User: What chemical problem does this site on the antitoxin pose for a binder?

Model: The site is mostly helical and chemically mixed. A cluster of acidic side chains lies beside a stretch of leucines bordered by basic residues, so a binder has to cover nonpolar surface while accommodating both kinds of charge. All structures and binding effects discussed here come from computation, not experiment.

User: Here is the target: MDAISYTAARTNLAKTMEQVCEDHSPVIITRNKSQSVVMISLEDYEALQETAYLLRAPKNARRLLESVAELEQGGGQEKELLE

And the starting design, a 94-residue minibinder: SEKDRKRALKILKKDIKQLIKDIKDSKGSKRKQEGYKESRELLKKMLKAVKKGEIKKAHRYQDKARRIAVKNELSDDLRISLAILRMIFLKMMS

This is the structural model for those sequences.
Amino acid sequence: MDAISYTAARTNLAKTMEQVCEDHSPVIITRNKSQSVVMISLEDYEALQETAYLLRAPKNARRLLESVAELEQGGGQEKELLE
Amino acid sequence: SEKDRKRALKILKKDIKQLIKDIKDSKGSKRKQEGYKESRELLKKMLKAVKKGEIKKAHRYQDKARRIAVKNELSDDLRISLAILRMIFLKMMS
Repeated sequence: MDAISYTAARTNLAKTMEQVCEDHSPVIITRNKSQSVVMISLEDYEALQETAYLLRAPKNARRLLESVAELEQGGGQEKELLE
Repeated sequence: SEKDRKRALKILKKDIKQLIKDIKDSKGSKRKQEGYKESRELLKKMLKAVKKGEIKKAHRYQDKARRIAVKNELSDDLRISLAILRMIFLKMMS
């Protein structure tokens, strides 16, 4: 996750918001070491809330986590075992 | 990746088939019937976009479908499938 200073965010607020929304990539805004926030698109925040909701039910959580595991294996591995 | 694209297409085809059944069998709730019909149309648009490689467009359709499913309290199966589709689309766009 990329981080930018408070000053950079203040200077480029509209551009920063556009990039966060278009790229679906949250950004950390640091003001000092104890005051950091995350800028996230409303769209991505709502989707995160839905995932959190689904994870509260054990049956749904199992199905979702199994699908994530399959996606990570399929995305990161070649299956050359047929030989 | 092509693997991710094929996985998304498989999920979408299955979900559209299930939505057709849910619409046919659905009774009593106009809100849920409307929600399932809107979801079916959005998933059809999503499928078309994935076939064309237009993943950003597919992601926008997924976002609309997720909001409809939440708003109308549609089935958990559909909501889980939509969550998985979002993960696939975000991976493909990264």

What happens with R79T and I80T together, in the binder's helix 4?

Model: Predicted binding is much weaker. Binder Arg79 forms a salt bridge with target Glu50 and lies against Tyr53, while binder Ile80 touches target Leu54, Asn60 and Arg63. The threonines remove a charge and some nonpolar surface, but no reliable complex emerges, and their effects cannot be separated. The starting design remains the baseline.

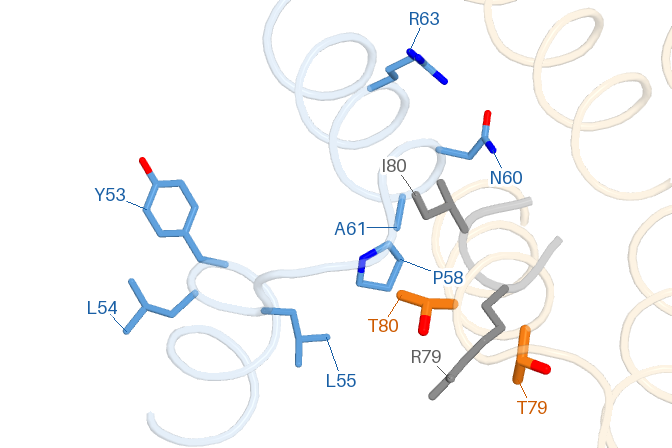
R79T and I80T near target Tyr53, Leu54, Asn60 and Arg63, with old side chains gray, new ones orange and target residues blue. These views use one predicted model apiece and draw its polar contacts as dashes; the discussion ignores those that don't recur across predictions.

User: What about A83Q, one turn along that helix?

Model: It is predicted to bind more tightly. Binder Ala83 only grazes target Leu54 and Leu64. Glutamine reaches further, resting against Glu50 and Leu54 and hydrogen bonding to Thr51 and the backbone of Ala47. The binder also repositions, so the gain probably reflects these polar anchors together with the new fit. A83Q joins the baseline.

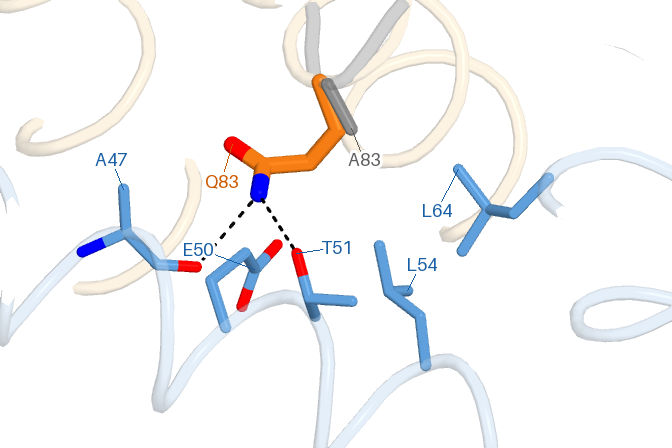
A83Q with target Ala47, Glu50, Thr51, Leu54 and Leu64.

User: And I80V on that background?

Model: This candidate comes out far ahead in the prediction. In the baseline, binder Ile80 touches target Leu54 and Asn60. Valine, though one carbon smaller, meets both of these plus Arg63 and Leu64, and binder Arg79 now reaches Leu54. The shorter side chain may let the helix settle more snugly. I80V is kept.

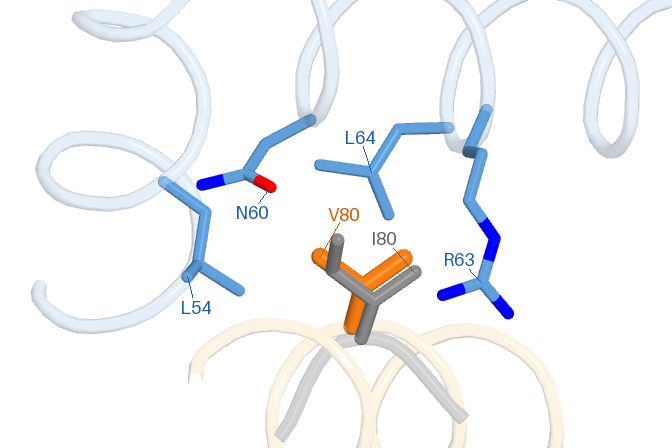
I80V with target Leu54, Asn60, Arg63 and Leu64.

User: How do D77K and Q83G fare together in helix 4?

Model: They rank far lower, with no dependable bound structure. Lysine puts a positive charge where binder Asp77 pairs with target Arg63. Glycine removes the side chain that bonds to target Ala47 and Thr51, and it tends to destabilize helices. Either could contribute, and neither is kept.

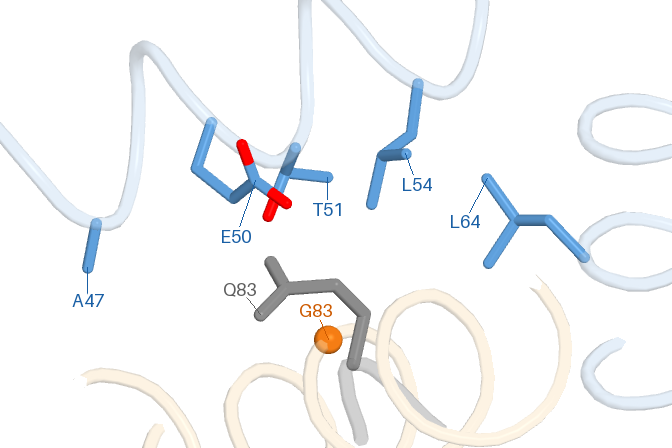
Q83G with target Ala47, Glu50, Thr51, Leu54 and Leu64.

User: What does I88F do, further down the same helix?

Model: Predicted binding is essentially unchanged. Binder Ile88 rests against target Leu71, and phenylalanine does likewise. The ring seems to fit without finding another partner, so the baseline keeps isoleucine.

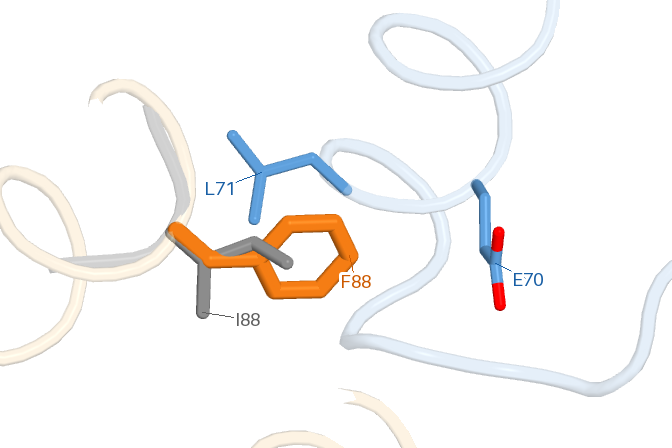
I88F with target Glu70 and Leu71.

User: And an aromatic ring at binder position 83, with Q83Y?

Model: That is computed to be unfavorable. Tyrosine still hydrogen bonds to target Thr51 and adds contact with Leu64, but it loses glutamine's bond to the Ala47 backbone. The binder moves, separating its Arg66 from target Ala47 and its Val70 from Glu50. The ring may be too bulky to preserve the fit, and Gln83 stays.

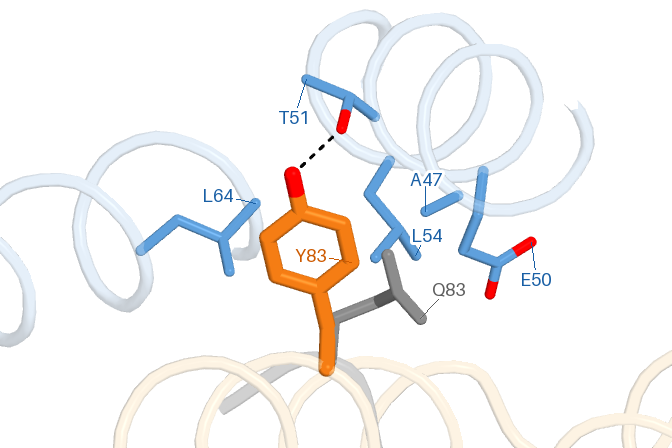
Q83Y with target Ala47, Glu50, Thr51, Leu54 and Leu64.

User: What about R66Q, in the binder's helix 3?

Model: It is predicted to bind more weakly. Binder Arg66 lies along target Glu46 and Ala47 and forms a salt bridge with Glu46. Glutamine, shorter and neutral, only brushes this acidic patch, which suggests that reach, charge or both matter here. The baseline keeps arginine.

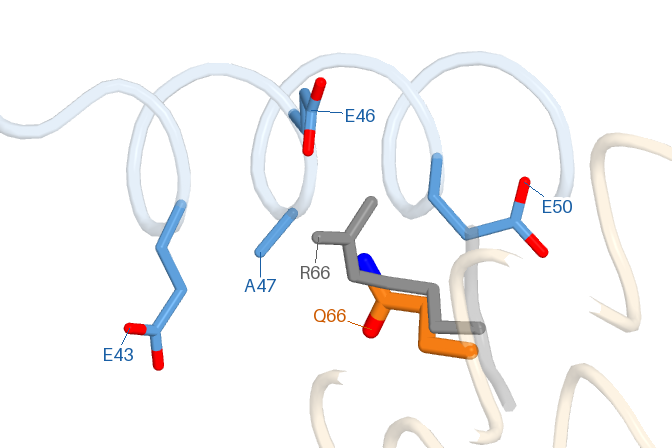
R66Q with target Glu43, Glu46, Ala47 and Glu50.

User: How does R79V with R86F compare, both in helix 4?

Model: Predicted binding is far weaker. In the baseline, binder Arg79 pairs with target Glu50, and binder Arg86 with Glu43 and Asp44. Nonpolar replacements cannot make those salt bridges and might leave the acids covered without partners. That is an inference about the pair, since no convincing complex is modelled. Both are dropped.

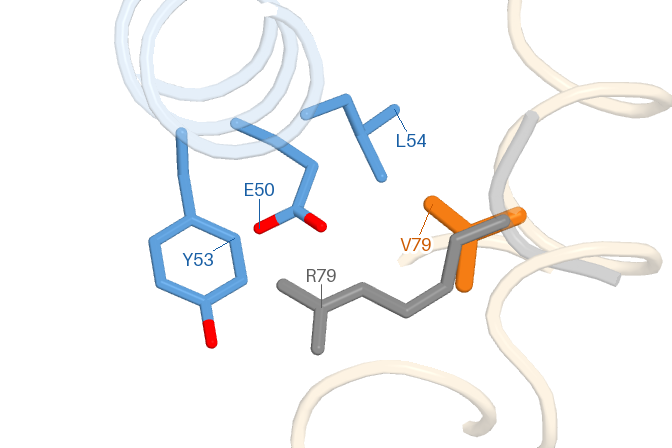
R79V with target Glu50, Tyr53 and Leu54.

User: What does V80D do in the same helix?

Model: It falls far behind in the prediction and yields no trustworthy binding arrangement. Binder Val80 nestles among target Leu54, Asn60, Arg63 and Leu64. Although Arg63 might seem a partner for aspartate, burying a carboxylate between leucines probably costs too much in lost hydration. Valine stays.

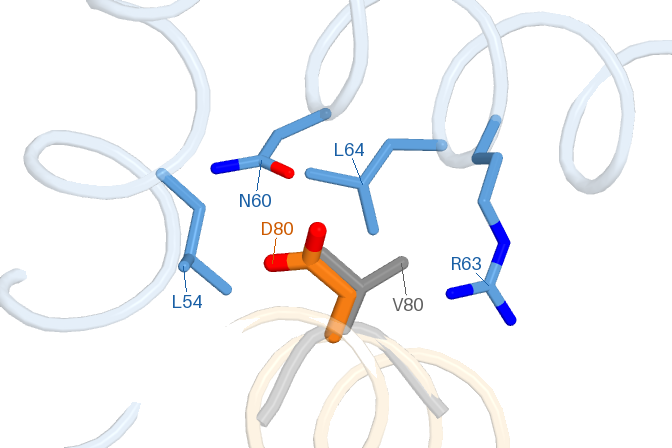
V80D, laid onto the baseline's pose, with target Leu54, Asn60, Arg63 and Leu64.

User: And R66M, a long, uncharged side chain in helix 3?

Model: It is computed to be strongly unfavorable. Methionine touches target Glu50 but gives up arginine's contacts with Glu46 and Ala47, including the salt bridge. Binder Arg79 also loses target Leu54. As with glutamine, the missing charge is a likely cause, and length alone does not seem to compensate. The mutation is discarded.

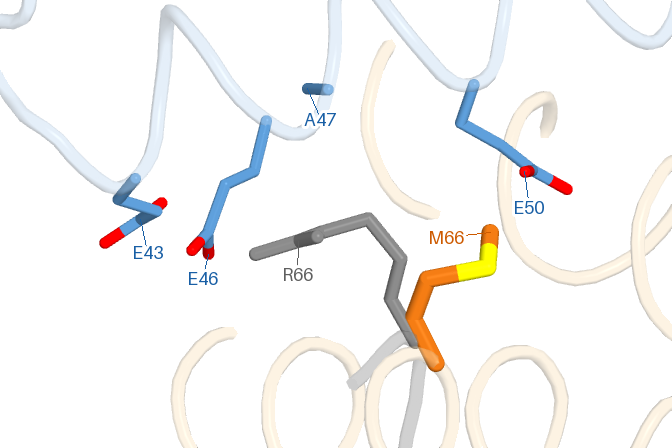
R66M with target Glu43, Glu46, Ala47 and Glu50.

User: What about R66Y together with L90T in helix 4?

Model: The candidate ranks much lower, and its placement on the target is uncertain. Tyrosine cannot reproduce the salt bridge to target Glu46, and threonine shortens the binder side chain that meets target His24. The result fits the other mutations of Arg66, though L90T may contribute. The baseline stands.

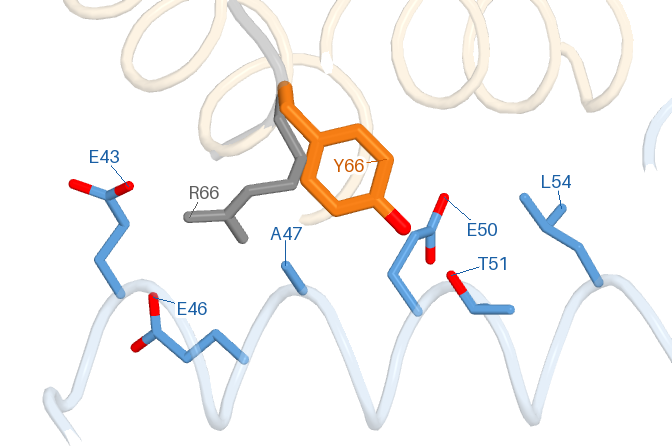
R66Y, laid onto the baseline's pose, with target Glu43, Glu46, Ala47, Glu50, Thr51 and Leu54.

User: How does D77N fare, near the start of helix 4?

Model: It comes out level in the prediction. Binder Asp77's salt bridge with target Arg63 gives way to hydrogen bonds with the same residue, and binder Arg7 gains a salt bridge with target Glu70. A negative charge at position 77 appears dispensable, but the baseline keeps it.

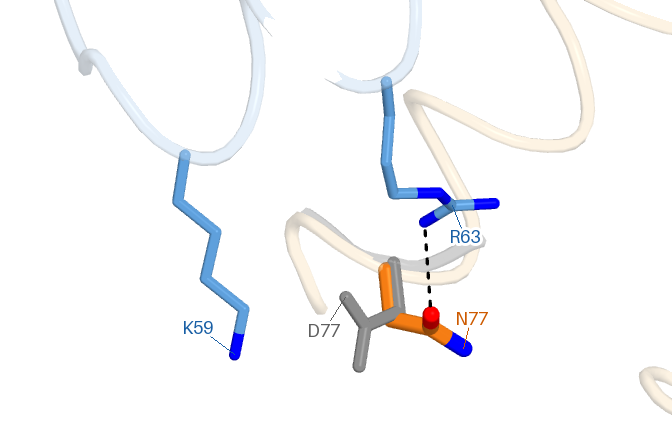
D77N with target Lys59 and Arg63.

User: And D77E, which lengthens the acid?

Model: Predicted binding is again about the same. Glutamate makes only glancing contact with target Arg63, while binder Lys56 picks up a salt bridge with target Glu22. Either the original bridge contributes little or the new one offsets its loss. Asp77 remains.

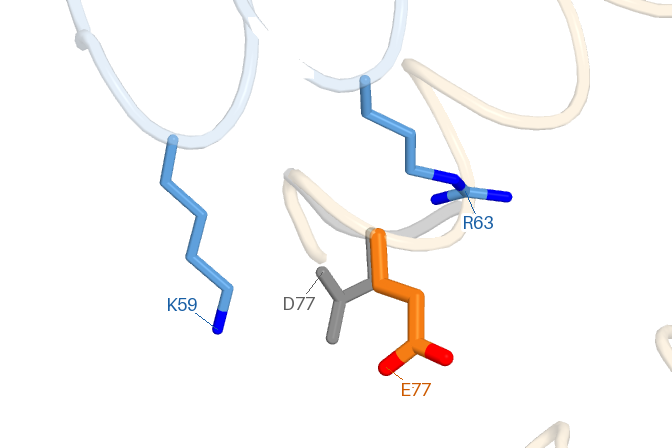
D77E with target Lys59 and Arg63.

User: What happens with M87I and K91Y, toward the end of helix 4?

Model: The pair is predicted to bind more weakly. Isoleucine keeps binder Met87's contact with target Val68. Tyrosine leans on target Leu71 but lacks Lys91's hydrogen bond to that residue's backbone, and the binder sits differently. The lost bond or the branched side chain at 87 could be responsible. Neither mutation is carried forward.

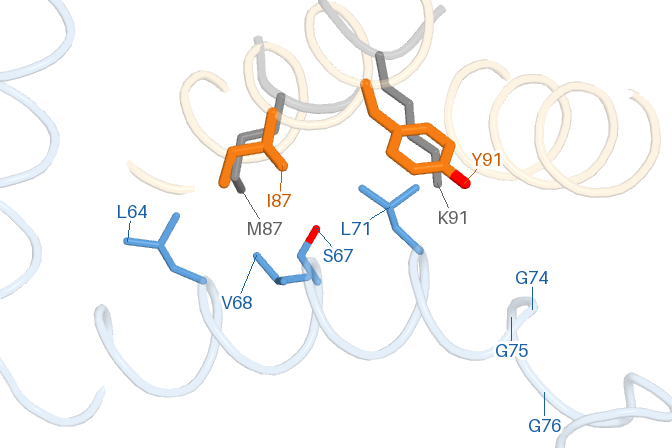
M87I and K91Y near target Leu64, Ser67, Val68, Leu71 and Gly75.

User: What about D4T in helix 1, combined with L90F?

Model: They rank about even with the baseline. Binder Asp4 has no stable partner, and threonine only skims target Glu78. Phenylalanine meets target His24 as Leu90 does. The larger side chain appears tolerated without adding much, and the baseline is unchanged.

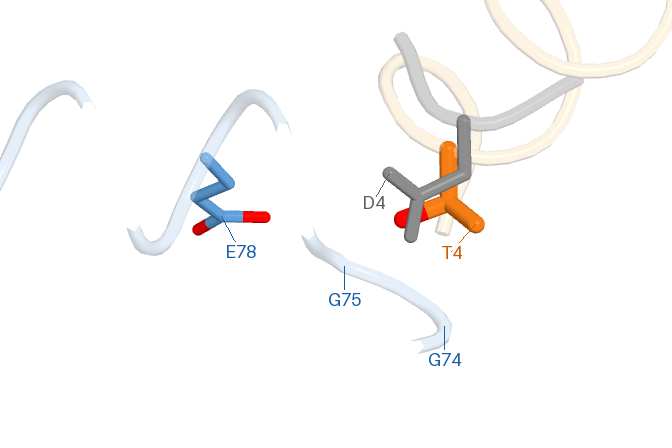
D4T with target Gly74, Gly75 and Glu78.

User: And R66L with I88V?

Model: Predicted binding is much weaker. Valine preserves binder position 88's contact with target Leu71. Leucine at 66, like methionine, touches Glu50 and loses Glu46 and Ala47. That resemblance points toward R66L, although a cost from I88V cannot be excluded. Both are set aside.

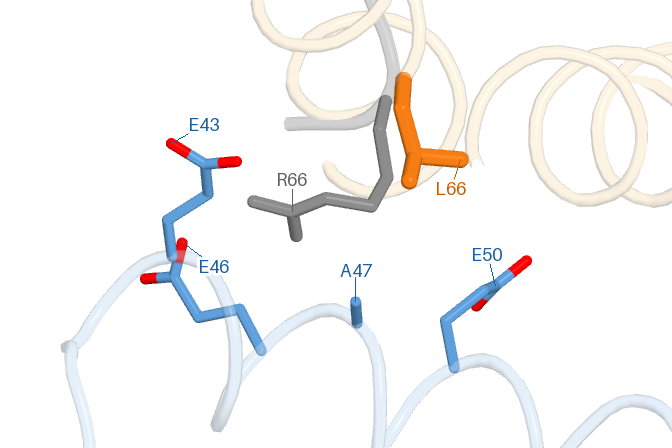
R66L with target Glu43, Glu46, Ala47 and Glu50.

User: How do D22E in helix 1 and H59I in helix 3 fare?

Model: This candidate comes out ahead in the prediction. Binder position 22 makes no lasting target contact with either acid. Binder His59 hydrogen bonds to target Glu43, whereas isoleucine lies against His24. Binder Lys56 also gains salt bridges with target Glu22 and Asp23, and binder Asp63 no longer has an unfavorable charge pairing with Glu43. These changes plausibly explain the gain, but neither mutation is assessed alone. Both join the baseline.

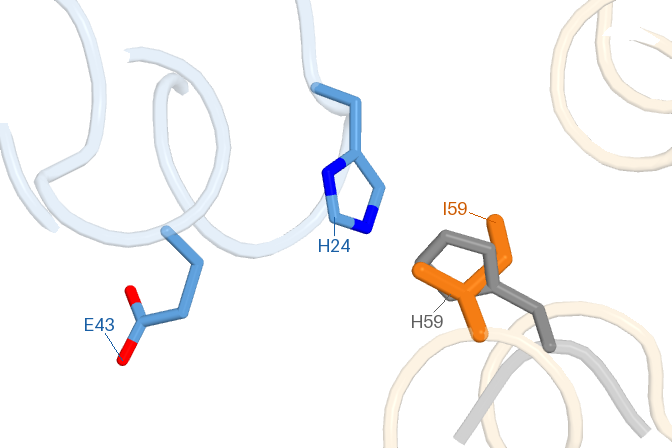
H59I with target His24 and Glu43.

User: Which design is best overall?

Model: The one carrying D22E, H59I, I80V and A83Q. It is predicted to bind much more tightly than the starting design, with a confidently modelled interface.

Its sequence is: SEKDRKRALKILKKDIKQLIKEIKDSKGSKRKQEGYKESRELLKKMLKAVKKGEIKKAIRYQDKARRIAVKNELSDDLRVSLQILRMIFLKMMS

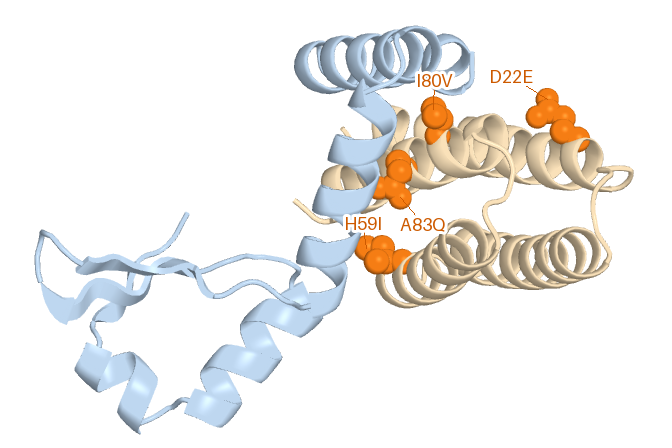
The whole final complex, with the target pale blue, the binder pale orange and side chains that differ from the start as orange spheres.

User: So what does this target want from a binder?

Model: The predictions favor an interface carried by helix 4 and supported by helix 3. At its center, binder position 80 suits a small nonpolar side chain, valine, between target Leu54 and Leu64. Position 83 suits glutamine, which bonds to both Thr51 and the Ala47 backbone.

Facing the target's acidic patch, the predictions favor arginine at binder position 66. Binder Arg79 and Arg86 also form salt bridges there and look worth keeping, though they are only changed in paired mutations. The same caution applies to Met87 and Lys91, near target Val68 and Leu71, and to Ile59 beside target His24. Positions 88 and 90 appear to accept larger nonpolar residues, and 77 accepts aspartate, asparagine or glutamate.

The changes to avoid, as far as predicted binding goes, are an acid at 80, a bulky ring at 83 and an uncharged side chain at 66.